Substitutions in an antibody Fv against ribonuclease PH

The starting design is an antibody Fv whose CDR-H3 lies along a strand of its target, ribonuclease PH from Actinomycetes (possibly a single domain). All structures and effects described here are computed rather than measured.

Target: MKRGDVIKKIKKAAKAASLEFEQYELTRHTGIRVGGTSTTISRSSSDMPDVFAETIFKQLESELGKGWWRS

Starting design: VH: EVQLVESGGGLVQPGGSLRLSCAASGFTISNSGMHWVRQAPGKGLEWVAYIELFIGFKSYADSVKGRFTISADTSKNTAYLQMNSLRAEDTAVYYCARAISQRPSGGAYLITNYMAYWGQGTLVTVSS VL: DIQMTQSPSSLSASVGDRVTITCRASQSISSSVAWYQQKPGKAPKLLIYSTSSLHSGVPSRFSGSRSGTDFTLTISSLQPEDFATYYCQQRFKGSYTFGQGTKVEIK

Numbering is sequential along each chain. Binder residues are marked VH or VL; unmarked residues are the target's.

The backbone of VH Ala108, Tyr109 and Ile111 hydrogen-bonds to Thr40 and Ser38, while VH Pro104 and Leu110 rest on helical Gln59. In CDR-H2, VH Glu52 bonds to Ser38, and VH Phe54, Ile55 and Phe57 cover Leu26, Tyr24 and Arg33 respectively. VL Arg91 forms a salt bridge with Glu63. Each variant is built on, and compared with, the working design, the best so far.

1. What do VH Phe54→Trp, VH Ile55→Thr, VH Ala108→Val and VL Gly94→Leu do together? Result: Predicted binding is much weaker. VH Trp54 keeps Leu26 and Thr40 and adds Gly31, but VH Val108 loses His29 and the backbone bond to Thr40, and VL Leu94 loses its bond to Glu20. The bulkier side chains may displace these backbones.

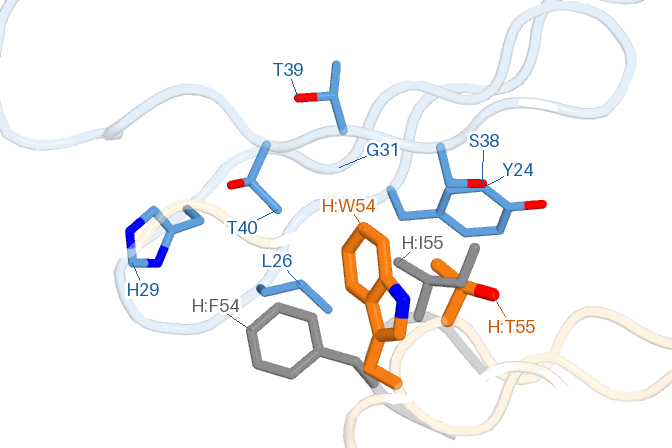
VH Phe54→Trp and Ile55→Thr near Tyr24, Leu26 and Thr40, with old side chains gray, new ones orange and target residues blue. Each close-up shows one of several predicted models, with close polar atoms joined by dashes; the description keeps to bonds found in a majority of the models.

2. How do VH Glu52→Asp and VL Phe92→Tyr fare? Result: Predicted affinity decreases. VH Asp52 still bonds to Ser38, but VL Tyr92 leaves Leu19 and only brushes Ser18. Its added hydroxyl may suit that hydrophobic contact poorly.

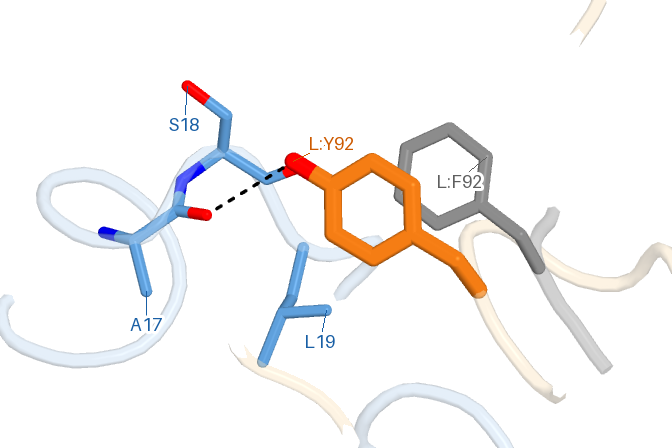
VL Phe92→Tyr beside Ala17, Ser18 and Leu19.

3. What about VH Leu110→Val with VH Ile111→Ser? Result: The variant comes out behind in the prediction. Both positions keep their contacts, with Gln59 and Ser38, and neighbors gain hydrogen bonds, though VH Ala108 stops packing against Thr40. The contacts offer no clear explanation.

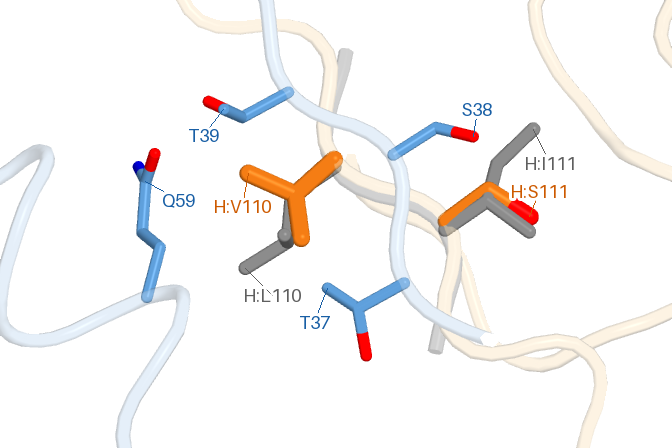
VH Leu110→Val and Ile111→Ser near Ser38 and Gln59.

4. What follows from VH Phe57→Gln and VH Gly106→Leu? Result: The pair is predicted to diminish binding greatly. VH Leu106 reaches Phe52, but VH Gln57 only grazes Arg33, against which an aromatic ring can lie flat. The binder shifts, breaking the bond from VH Glu52 to Ser38.

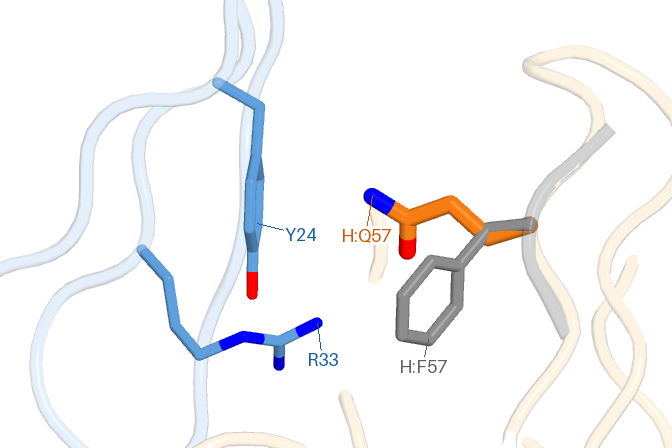
VH Phe57→Gln near Tyr24 and Arg33, with the old binder overlaid on the new pose.

5. How do VH Phe54→Ile and VH Leu110→Ile compare? Result: Predicted affinity decreases sharply. VH Ile110 adds Thr37, but VH Ile54 scarcely reaches Leu26 and Thr40, and VH Ala108 loses its bond to Thr40. Hydrophobicity without the ring's reach may be insufficient.

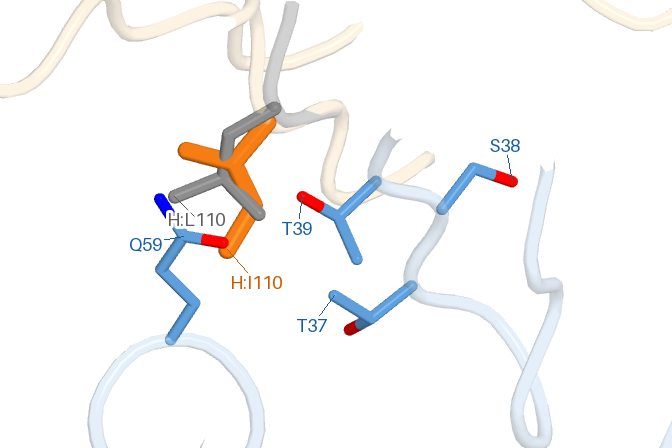
VH Leu110→Ile near Thr37 and Gln59.

6. What happens with VH Glu52→Val, VH Tyr109→Glu, VL Ser31→Gly and VL Ser50→Thr? Result: Predicted binding is far weaker, and the binder cannot be placed reliably. Valine cannot supply the side-chain bond to Ser38, and glutamate replaces a ring that lay against Thr40; either might contribute.

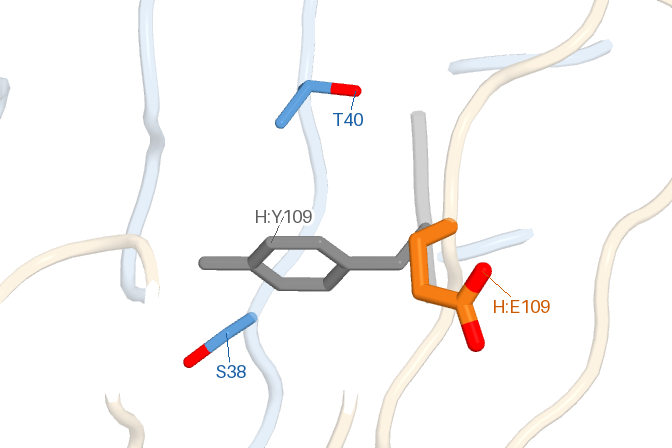
VH Tyr109→Glu near Ser38 and Thr40.

7. What is the effect of VH Ala108→Gly and VH Thr112→Ile? Result: Predicted binding is stronger, and this becomes the working design. VH Gly108 loosens its contact with His29 and Thr40, and VH Ile112 only skims the target. Elsewhere, VH Ile55 gains Arg33 and VL Ser50 gains Ser62, so the benefit may be indirect.

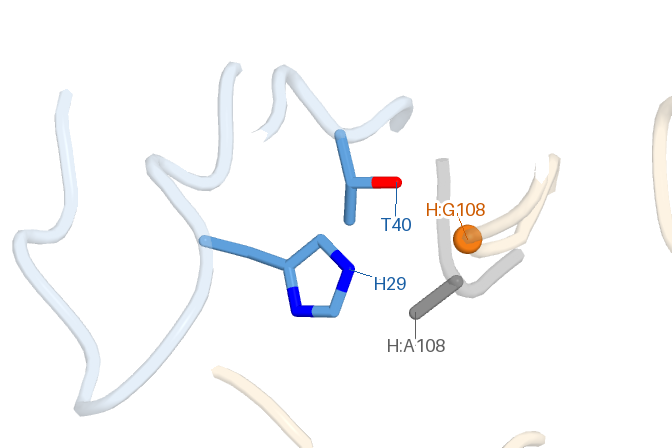
VH Ala108→Gly beside His29 and Thr40.

8. Where do VH Glu52→Leu and VH Pro104→Arg lead? Result: The variant falls far behind in the prediction, with no dependable binding position. Again a nonpolar residue replaces the partner of Ser38, although the long, charged arginine near Gln59 could also matter.

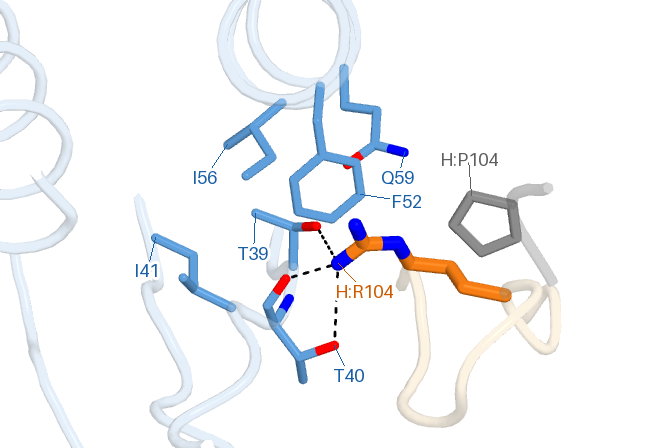
VH Pro104→Arg near Phe52, Ile56 and Gln59.

9. What comes of VH Ile55→Val, VH Tyr109→Ser, VL Ser50→Thr and VL Arg91→Lys? Result: Predicted affinity decreases greatly. The binder moves, and VH Val55 trades Tyr24 and Arg33 for Leu26, while VH Ser109 keeps only its backbone bond. VL Lys91 abandons Gly36 and Glu63 for Glu22, ending up near the like-charged Arg33. Positive charge alone may not preserve the original arrangement.

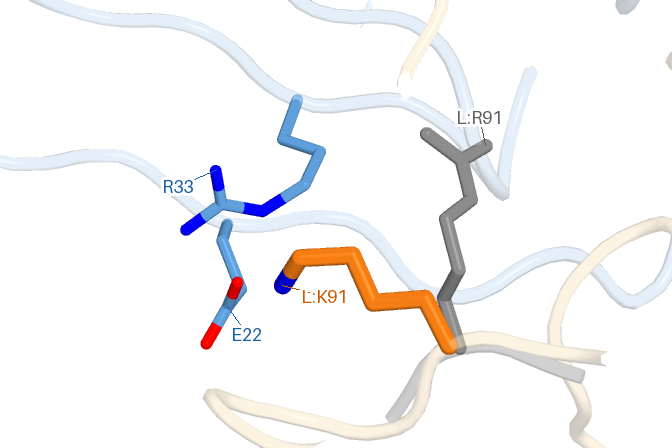
VL Arg91→Lys near Glu22 and Arg33, with the old binder overlaid on the new pose.

10. How about VH Leu110→Tyr, VH Ile112→Arg, VL Ile29→Arg and VL Ser32→Gly? Result: These are predicted to diminish binding substantially. VH Tyr110 adds Thr37 and a bond to the Gln59 backbone, but neither arginine finds a firm partner. VH Ile55 loses Arg33 and VL Arg91 loses its bond to Gly36, losses that may outweigh the gains.

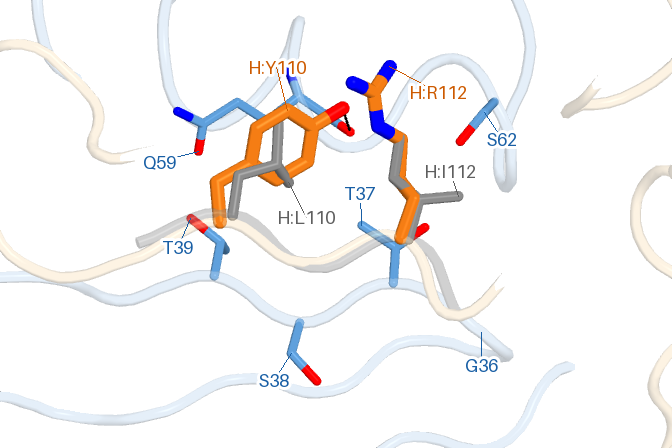
VH Leu110→Tyr and Ile112→Arg near Thr37, Gln59 and Ser62.

11. What do VH Phe54→Ser and VH Ile111→Thr change? Result: Predicted binding is much weaker. VH Thr111 retains the backbone pairing with Ser38, whereas little VH Ser54 hardly meets Leu26 or Thr40. Losing the ring is a plausible cause.

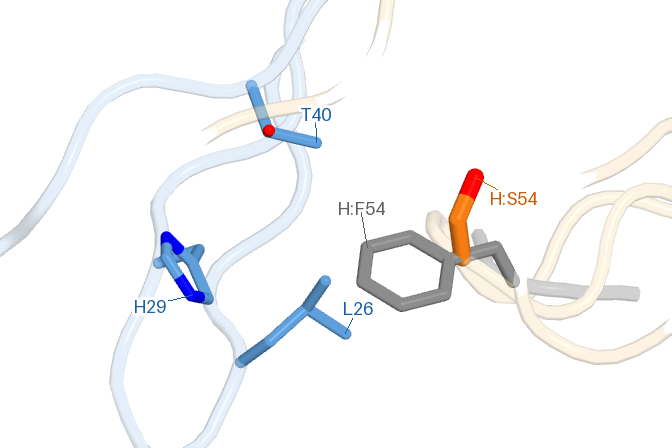
VH Phe54→Ser near Leu26, His29 and Thr40.

12. How do VH Phe57→Trp, VH Leu110→Asn, VH Ile112→Ser and VL Ile29→Leu perform? Result: They come out far behind in the prediction. VH Asn110 bonds to the Ser38 and Gln59 backbones, and VH Ser112 to Thr37. However, the binder shifts, VH Trp57 moves from Arg33 to Tyr24, and VH Glu52 loses Ser38. The new bonds apparently do not compensate.

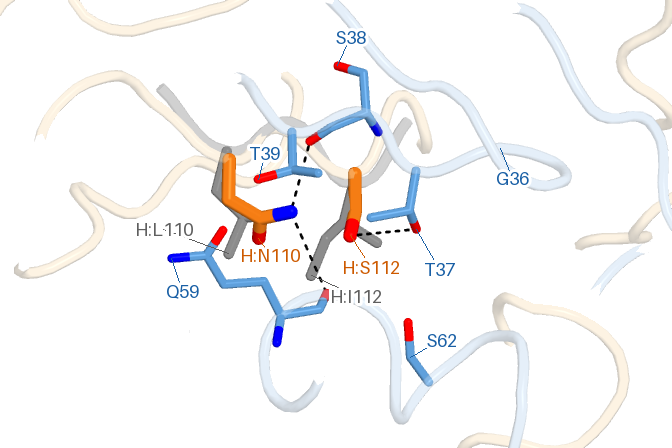
VH Leu110→Asn and Ile112→Ser near Thr37, Ser38 and Gln59.

13. What happens with VH Phe57→Tyr and VL Arg91→Gly? Result: Predicted affinity decreases steeply. Glycine gives up the Glu63 salt bridge and the Gly36 contacts, VH Tyr57 only grazes Arg33, and the binder repositions. Both original residues may help hold it in place.

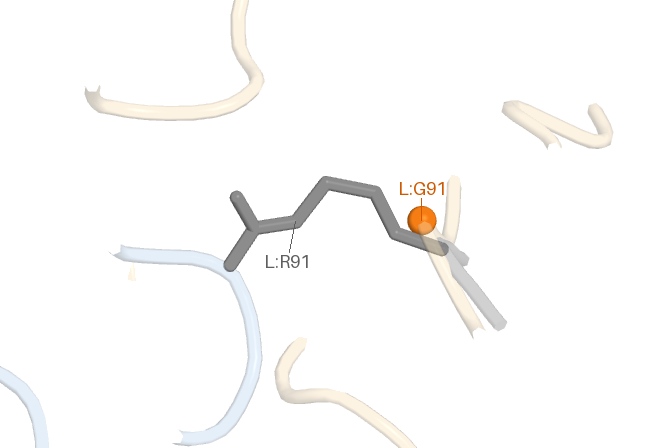
VL Arg91→Gly, with the old binder overlaid on the new pose and no target residue near enough to draw.

14. What is the outcome of VH Asn113→Asp and VL Thr51→Ala? Result: The pair is predicted to boost binding and joins the working design. VH Asp113 keeps its backbone bond to Gly36 and adds a salt bridge to Arg33, as does VH Glu52. VL position 51 makes no lasting contact before or after, so charge pairing is the likelier, though untested, explanation.

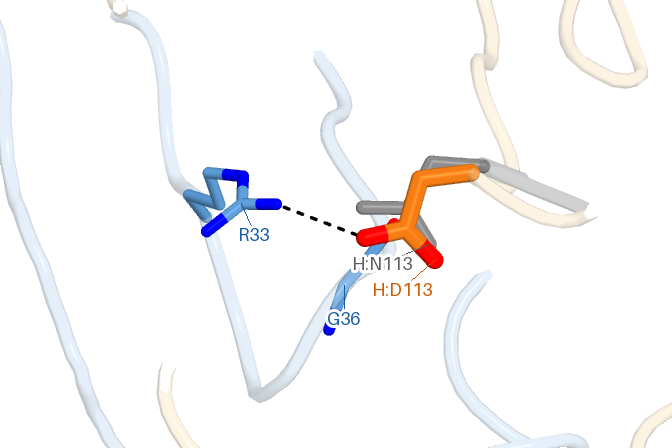
VH Asn113→Asp beside Arg33 and Gly36.

15. How do VH Glu52→Asp, Pro104→Ile, Gly106→Met and Tyr109→Trp fare together? Result: Predicted affinity increases, and the working design takes all four. VH Met106, previously without a steady contact, packs against Ser42 and bonds through its backbone to His29. VH Ile104 keeps Gln59, VH Trp109 keeps the backbone bond to Thr40, and VH Asp52 keeps Ser38. The salt bridges to Arg33 disappear, but VH Ile55 now packs there and on Ser38. Broader packing may explain the gain. VH Asp52 also appeared in variant 2, so its own effect is unresolved.

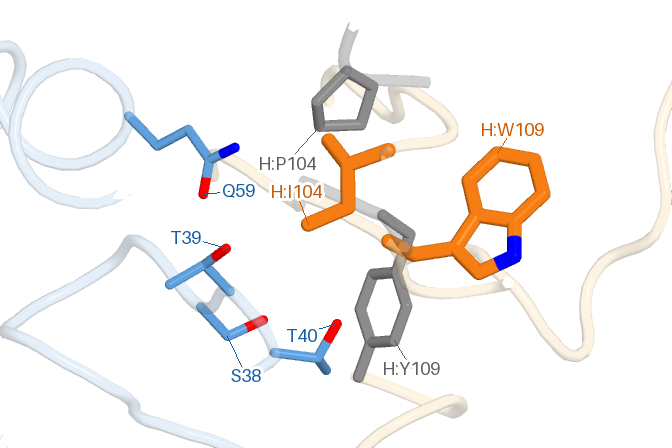
VH Tyr109→Trp and Pro104→Ile near Ser38, Thr40 and Gln59.

16. What do VH Asp52→Asn, Ser105→Pro, Gly108→Val and Ile112→Tyr bring? Result: Predicted binding is far weaker. VH Asn52 retains Ser38, while VH Val108 and Tyr112 pack against Thr40 and Thr37. Yet VH Met106 loses its His29 bond and VH Phe54 loses Leu26, suggesting that the added bulk disturbs the loops.

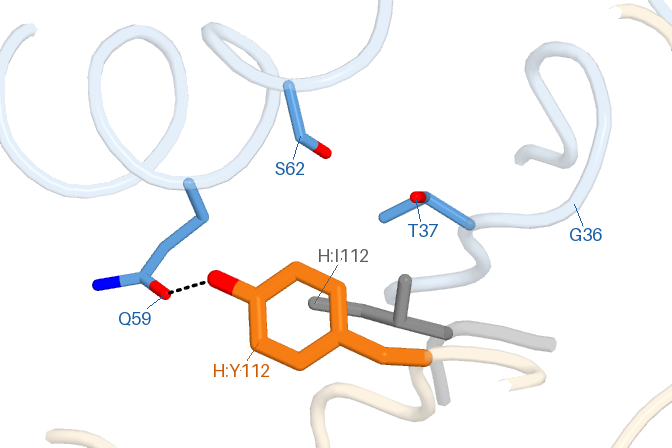
VH Ile112→Tyr near Gly36, Thr37, Gln59 and Ser62.

The best design is variant 15, which also carries the substitutions of variants 7 and 14. Its interface is modelled with confidence, and predicted binding is much stronger than at the start.

Final design: VH: EVQLVESGGGLVQPGGSLRLSCAASGFTISNSGMHWVRQAPGKGLEWVAYIDLFIGFKSYADSVKGRFTISADTSKNTAYLQMNSLRAEDTAVYYCARAISQRISMGGWLIIDYMAYWGQGTLVTVSS VL: DIQMTQSPSSLSASVGDRVTITCRASQSISSSVAWYQQKPGKAPKLLIYSASSLHSGVPSRFSGSRSGTDFTLTISSLQPEDFATYYCQQRFKGSYTFGQGTKVEIK

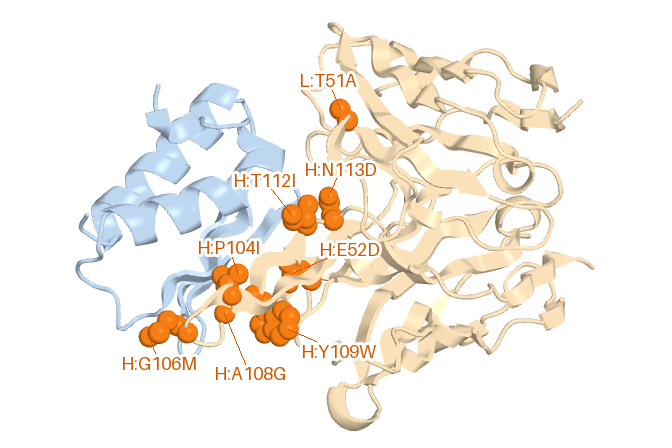
The final complex, with the target pale blue, the binder pale orange and side chains that differ from the start as orange spheres.

No substitution was tested alone, so the lessons are inferences. The predictions favor a CDR-H3 whose backbone bonds to His29, Gly36, Ser38 and Thr40 through VH positions 106, 113, 111 and 109. They favor methionine at VH 106, glycine at VH 108, an aromatic at VH 109, aspartate at VH 113, and isoleucine and leucine at VH 104 and 110 against Gln59. Around that loop, they favor an acidic VH 52 for Ser38, VH Phe54 on Leu26 and Thr40, VH Ile55 and Phe57 on Arg33, VL Arg91 for Glu63, and VL Phe92 on Leu19.

They argue against a nonpolar VH 52, valine at VH 108, and replacing VH Phe54, Phe57, Leu110 or VL Arg91, even with similar residues. Avoid gaining new contacts at the cost of moving the binder: every variant with a shifted position comes out far behind in the prediction.